# Tuning an antibody Fv against the protein C3MJB8

The target, UniProt C3MJB8: MRIKNKIKKRIIELIELAYITARKGDLELAREYIKLAEMYSRKGRIKIPLKYKRMFCRKCYTPLITGVTERRRIRSKILIRTCLICNWQRRYVLSRNKGSNKEN

The starting Fv, numbered sequentially along each chain: VH: EVQLLESGGDLVQPGGSLRLSCAASGFTFSDYAMSWVRQAPGKGLEWVSWIHGSGYSTDYADSVKGRFTISRDNSQNTLYLQMNSLRVEDTAVYICAREDYDFWSGYYYFDHWGQGTLVTVSS VL: DIQMTQSPSSLSASVGDRVTITCRASQSISSYLAWFQQKPGKAPKSLIYAASSRQSKVPTQFSGSGSGTDFTLTISSLQPEDFATYYCQQSYSTPLTFGGGTKVEIK

A model of the two together, with the target as the first chain:
């Protein structure tokens, strides 16, 4: 359990670092950090928390930066996020109480 | 009501150290990234450091790298700035700022600021 | 690092005037641009994020525009309480950087 918690921390650190790296313009390195986080997740059988899974494209592993690497549209109370690198889409149902989905 | 209250500012000599605190209340502290921003007397705003809500990721302005360390204790709702090897140029009011992220829009922004704590570095 | 060049550094205007402040980034920052108001002895107050999105409870005379490298804050009709210094700030990447500020003085 202690080792599993350390691996989970490393997975989260890599995804956070990938996002920062992508914001600084190095998408290739950022994707390598995500791939490494995915490898640790598979080998350790540790699920990546949902809020971190939502930070990158699940197809091409590019961190999703609004207006740069992804486009967002709202249609019929559904948020549609489109990766601008590979056109993969993910859809989210909007909250009825105006609650935001905080990911900081 | 969101409140951010800085403390720990003091008069110190060059080469000295200080630890600043920012006590947060009125919100789920761990959901928000935080920054330290400083303002020298009569001057503009300068970003100093940033920390993710998790506490795992940090970044620093080049002027403070290697000398300052940002940290947080999410169980005590407190942000810290450890300042070592202080220089006269570090004299400023240090202000903590909360960064919000709106998942639906996808943008980050500072939405709340503390009042600041004065650090004076003088021989 | 992304440099933010803000102009003018100061201006004088009368109540009711339209005021325009500009901010230029040294590289594209998409729409990751914020505007803040600061009165003497007070903490900054957030006005605009994402170049054009008004923060809650910010009066409607404040508007922002631009994308890429060139951004503008407009005060459509200056009020007595709008005397302050205004800062732009890029939120695209660390190190986060501010413009040099624009002091708005009421004649």
């Amino acid at each position: 359990m202690r080792i599993k918690n350390k691996i989970k921390k490393r997975i989260i650190e890599l995804i956070e670092l990938a996002y920062i790296t992508a914001r600084k313009g190095d998408l290739e390195l950022a994707r390598e950090y995500i791939k490494l986080a995915e490898m640790y997740s598979r080998k350790g059988r540790i699920k990546i928390p949902l809020k971190y899974k939502r930070m990158f494209c699940r197809k091409c592993y590019t961190p999703l930066i609004t207006g740069v690497t992804e486009r967002r549209r709202i249609r019929s109370k559904i948020l549609i996020r489109t990766c601008l690198i590979c056109n993969w889409q993910r859809r989210y149902v909007l909250s009825r109480n105006k609650g935001s989905n905080k990911e900081n | 009501e969101v409140q951010l209250l800085e403390s720990g500012g003091d008069l110190v000599q060059p080469g000295g150290s200080l630890r600043l605190s920012c006590a947060a209340s009125g919100f789920t502290f761990s959901d928000y990234a935080m920054s330290w921003v400083r303002q020298a007397p009569g001057k503009g705003l300068e970003w100093v450091s940033w920390i993710h809500g998790s506490g795992y990721s940090t970044d620093y302005a080049d002027s403070v790298k290697g000398r300052f360390t940002i940290s947080r204790d999410n169980s005590q709702n407190t942000l810290y700035l450890q300042m070592n090897s202080l220089r006269v140029e570090d004299t400023a009011v240090y202000i903590c700022a909360r960064e919000d992220y709106d998942f639906w829009s996808g943008y980050y922004y500072f939405d709340h600021w503390g009042q600041g704590t004065l650090v004076t570095v003088s021989s | 690092d992304i440099q933010m060049t803000q102009s003018p550094s100061s201006l004088s205007a009368s109540v009711g005037d339209r005021v325009t402040i500009t901010c230029r980034a040294s590289q594209s920052i998409s729409s990751y641009l914020a505007w803040f108001q600061q009165k003497p002895g007070k903490a900054p107050k957030s006005l605009i994020y994402a170049a054009s999105s008004r923060q809650s409870k910010v009066p409607t005379q404040f508007s922002g525009s631009g994308s890429g490298t060139d951004f503008t804050l407009t005060i459509s009709s200056l009020q007595p309480e709008d005397f302050a210094t205004y800062y732009c700030q890029q939120s695209y990447s660390t190190p986060l950087t501010f413009g040099g500020g624009t002091k708005v003085e009421i004649k």

All structures and binding outcomes here are computed predictions, not measurements.

## VH His52→Ser/Ser54→Lys

Both original residues hydrogen-bond to target Glu16, and the histidine also rests against it. The short version for this candidate: slightly worse predicted binding, so the starting design remains the baseline.

VH Ser52 keeps its bond, but VH Lys54 only grazes target Tyr52. Losing a Glu16 partner may explain the dip.

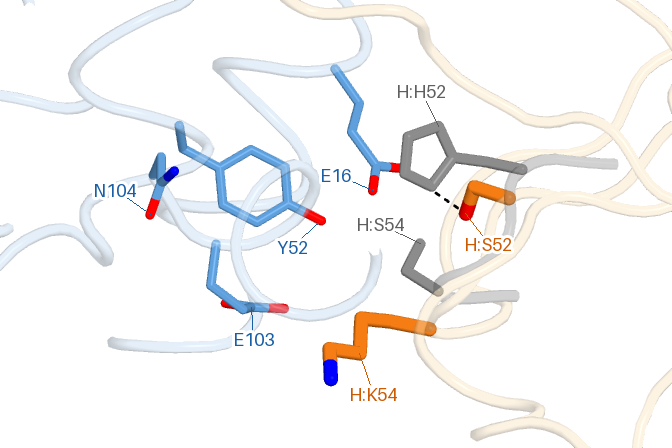
VH His52→Ser/Ser54→Lys near target Glu16 and Tyr52, with old side chains gray, new ones orange and target residues blue. In every panel, a dashed line is a polar contact in that particular model; the description keeps to bonds found in a majority of the models.

## VH His52→Ser/VL Ser91→Gly

VH His52 engages target Glu16, while the VL Ser91 backbone bonds to target Arg23. These swaps are predicted to leave the Fv binding slightly more tightly, and both enter the baseline.

Both hydrogen bonds survive, so the contacts do not explain the gain.

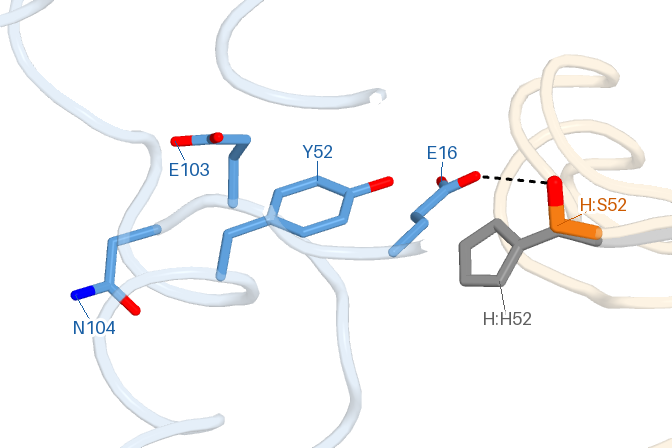
VH His52→Ser near target Glu16 and Tyr52.

## VL Gly91→Ser/Ser93→Asn

VL Gly91 bonds through its backbone to target Arg23, which VL Ser93 only brushes. The computed verdict is improved binding, and both swaps carry forward.

The restored VL Ser91 keeps that bond. VL Asn93 lies against Arg23 and bonds to its backbone. The amide's longer reach may help, though either swap could be responsible.

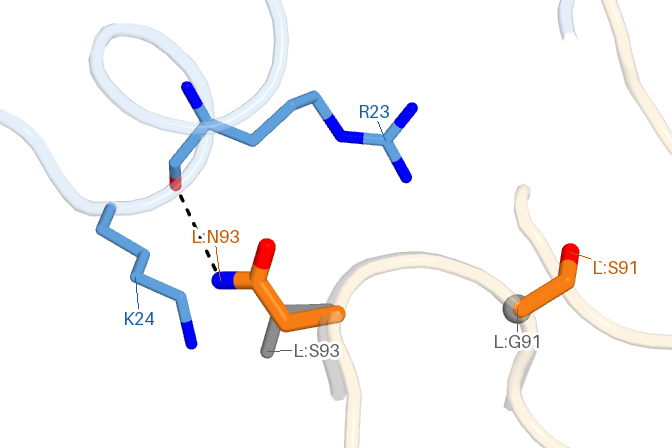
VL Gly91→Ser/Ser93→Asn beside target Arg23 and Lys24.

## VH Ala33→Gln/VL Asn93→Ser

VH Ala33 grazes target Asn104, and VL Asn93 holds target Arg23. With these swaps in place, predicted binding is about the same as for the baseline, which stands.

VH Gln33 finds no lasting partner, and VL Ser93 loses the bond. Gains elsewhere may compensate, including a salt bridge between VH Asp59 and target Lys24.

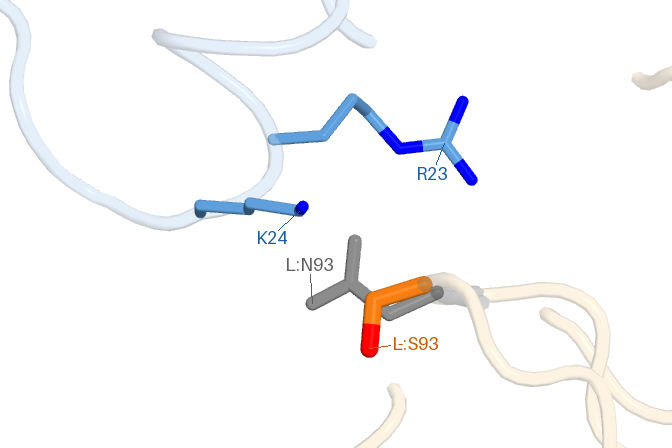
VL Asn93→Ser beside target Arg23 and Lys24.

## VH Ser57→Ala/VL Asn93→Ser

The outgoing residues hydrogen-bond to target Glu16 and Arg23, respectively. Evaluated for its effect on modelled binding, the pair is called neutral and is not kept.

Both bonds disappear, but VH Ala57 meets target Leu17. The pose also shifts, and fresh contacts with target Ile20 and Lys51 may offset the losses.

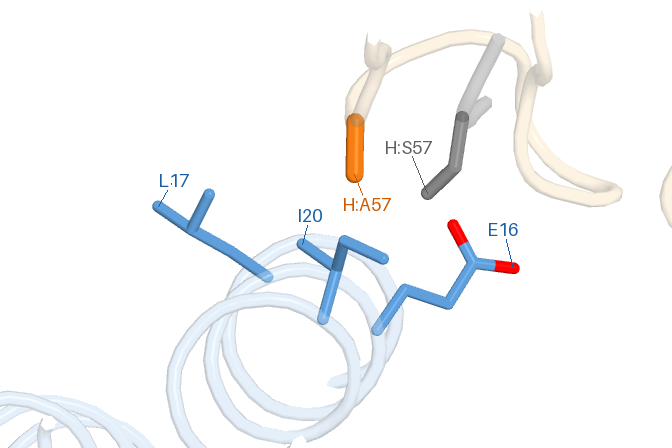
VH Ser57→Ala near target Glu16, Leu17 and Ile20.

## VH Tyr107→Phe/VL Asn93→Ser

VH Tyr107 leans on target Thr66, and VL Asn93 on target Arg23. In this mutant, predicted binding is preserved, and the baseline stays.

VH Phe107 packs on the same threonine, suggesting that the hydroxyl is dispensable. VL Ser93 again gives up the Arg23 bond without evident cost.

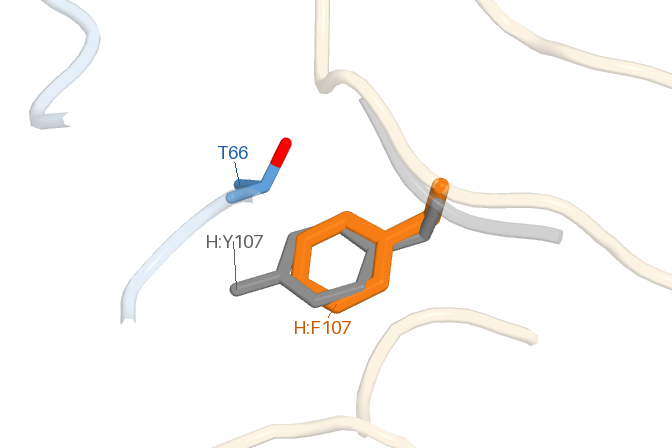
VH Tyr107→Phe beside target Thr66.

## VL Ala50→Tyr/Asn93→Ser

VL Ala50 has no stable partner, while VL Asn93 bonds to target Arg23. In short, the prediction is worse binding, and the candidate is dropped.

VL Tyr50 gains no lasting contact. Since earlier candidates tolerate VL Ser93, suspicion falls on the bulky ring, although the contacts reveal no mechanism.

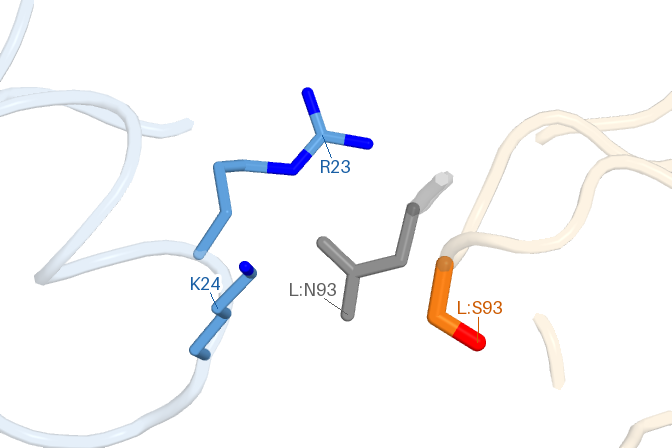
VL Asn93→Ser near target Arg23 and Lys24.

## VH Ser105→His/VL Ser30→Arg/VL Asn93→Ser

VH Ser105 skims target Thr66 and Arg72, VL Ser30 skims target Thr66 and Gly67, and VL Asn93 holds target Arg23. The trio is expected to leave the Fv binding more tightly, and joins the baseline.

VL Arg30 bonds to the Gly67 backbone and lies along target Gly67 and Val68, while VH His105 and VL Ser93 make only light contact. Arginine's long reach and hydrogen-bond donors plausibly suit this loop, but its contribution is not isolated.

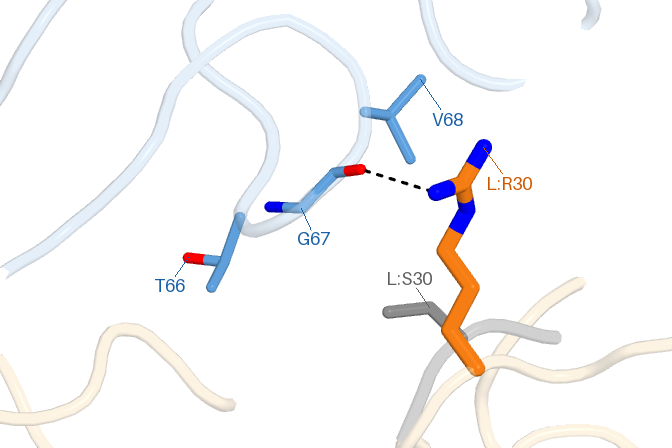
VL Ser30→Arg beside target Thr66, Gly67 and Val68.

## VH Ala33→Arg/VH His105→Ser/VL Arg30→Ser

VH Ala33 now lacks a steady partner, VH His105 brushes target Thr66, Arg72 and Ile74, and VL Arg30 grips the target's Gly67 loop. The verdict is reduced binding in the prediction, so the baseline holds.

Neither VH Arg33 nor VL Ser30 settles onto the target, and VH Ser105 loses Ile74. Releasing the loop is one likely cost.

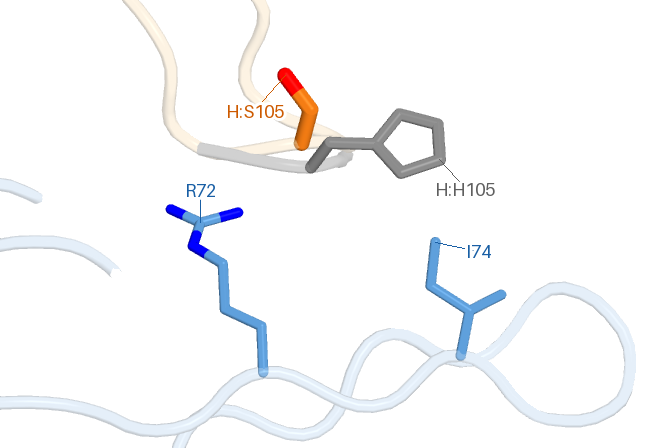
VH His105→Ser near target Arg72 and Ile74.

## VH Tyr56→Trp/VH His105→Ser/VL Arg30→Ser

VH Tyr56 spans Lys9, Ile12 and Glu13 on a target helix; the other two residues touch the target around Thr66. With these swaps, modelled binding is weaker than for the baseline, and none is kept.

VH Trp56 retains only Glu13, and VH Ser57 loses its bond to target Glu16. The larger ring may fit poorly, but the loop contacts vanish too, so blame cannot be divided.

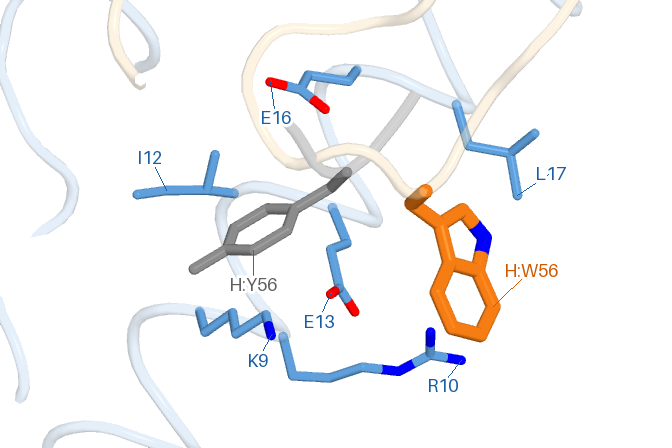
VH Tyr56→Trp near target Lys9, Ile12, Glu13 and Glu16.

## VH Ser54→Tyr/VH His105→Ser/VL Arg30→Ser

VH Ser54 bonds to target Glu16, VH His105 grazes target Ile74, and VL Arg30 holds target Gly67. The call on predicted binding is strongly unfavorable, leaving the baseline unchanged.

VH Tyr54 trades its hydrogen bond for packing against target Ile12 and Tyr52. The drop exceeds those of other candidates restoring both serines, suggesting that VH position 54 needs a small donor.

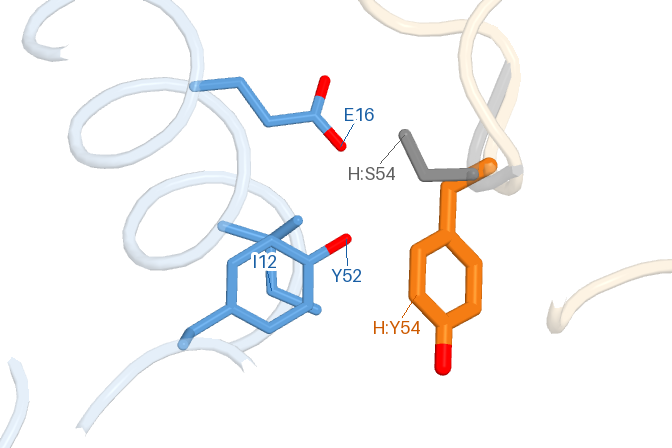
VH Ser54→Tyr among target Ile12, Glu16 and Tyr52.

## VH His105→Ser/VL Arg30→Tyr

VH His105 lightly meets target Ile74, while VL Arg30 covers target Gly67 and Val68. This mutant's computed binding is slightly diminished, and it is set aside.

VL Tyr30 keeps the Val68 contact without the backbone bond, so a ring may partly replace arginine. VH Trp104 also loses packing against target Ile74 and Lys77.

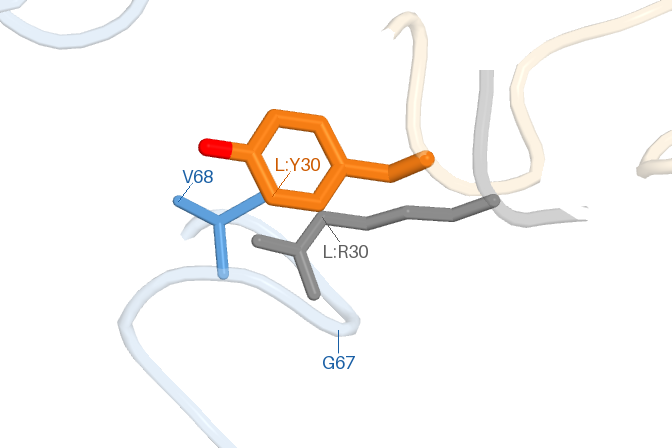
VL Arg30→Tyr beside target Gly67 and Val68.

## VH Ser57→Thr/Asp59→Glu

VH Ser57 bonds to target Glu16, and VH Asp59 has no persistent contact in this baseline. The short version: no predicted change in binding, so the baseline stays.

VH Thr57 keeps the bond and adds packing against target Glu16, Leu17 and Ile20, while VH Glu59 brushes target Ile20 and Lys24. Extra contacts alone do not guarantee a gain.

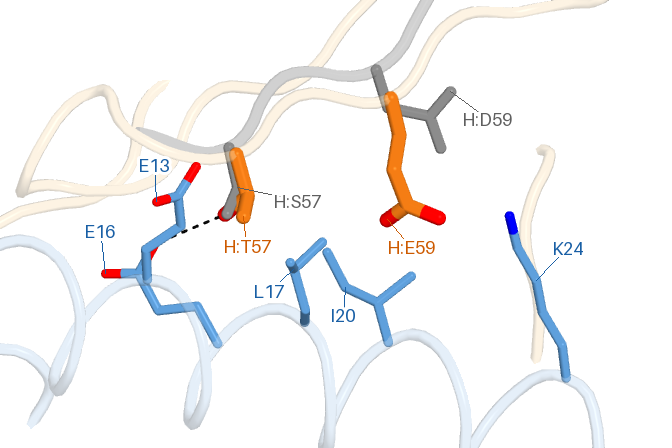
VH Ser57→Thr/Asp59→Glu near target Glu16, Leu17, Ile20 and Lys24.

## VH Ser57→Thr/Asp59→Glu/His105→Gln

Again VH Ser57 holds target Glu16, VH Asp59 lacks a steady partner, and VH His105 skims target Thr66, Arg72 and Ile74. The swaps are predicted to leave binding slightly tighter, and all are kept.

VH Thr57 retains the bond, and both it and VH Glu59 rest on target Ile20. Only VH Gln105 distinguishes this candidate from the previous one, so it appears to tip the balance, though its faint contacts do not show why.

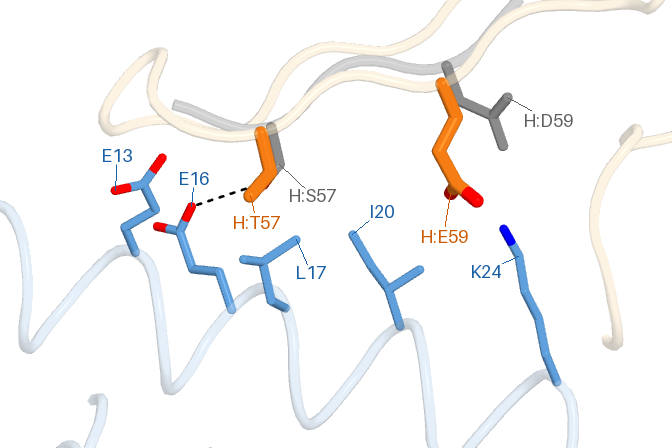
VH Ser57→Thr/Asp59→Glu beside target Glu16 and Ile20.

## The resulting design

The best design overall: VH: EVQLLESGGDLVQPGGSLRLSCAASGFTFSDYAMSWVRQAPGKGLEWVSWISGSGYTTEYADSVKGRFTISRDNSQNTLYLQMNSLRVEDTAVYICAREDYDFWQGYYYFDHWGQGTLVTVSS VL: DIQMTQSPSSLSASVGDRVTITCRASQSIRSYLAWFQQKPGKAPKSLIYAASSRQSKVPTQFSGSGSGTDFTLTISSLQPEDFATYYCQQSYSTPLTFGGGTKVEIK

It carries VH His52→Ser/Ser57→Thr/Asp59→Glu/Ser105→Gln and VL Ser30→Arg. Its interface is confidently modelled, and its predicted binding is far better than the starting design's.

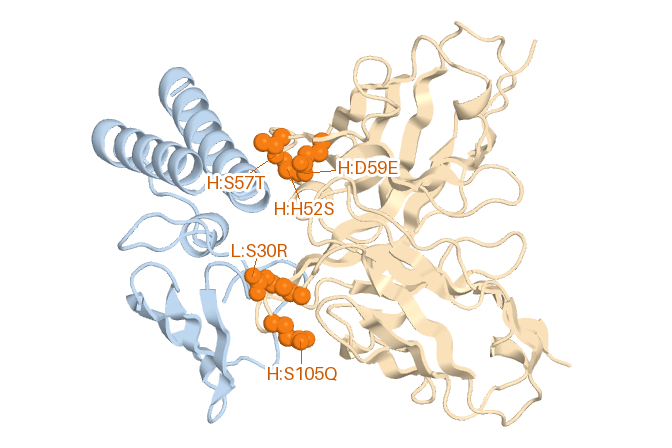
The final complex, with the target pale blue, the Fv pale orange and side chains that differ from the start as orange spheres.

## What this target wants

Along the target's first helix, the predictions favor small hydroxyl side chains at VH 52, 54 and 57, all bonding to target Glu16, with VH Tyr56 packed alongside. At the target's Thr66–Val68 loop, they favor a long donor such as VL Arg30, and accept tyrosine or phenylalanine at VH 107.

The backbones of VL 91 and 92 hold target Arg23. The aromatic VH Tyr101, Phe103 and Trp104 bond to target Arg72, and the latter two cover a hydrophobic patch around target Leu79, though no candidate tests them.

The predictions argue against bulky residues at VH 54 and against giving up the loop contact at VL 30. More tentatively, because other swaps accompany them, they disfavor VH Trp56, VH Arg33 and VL Tyr50.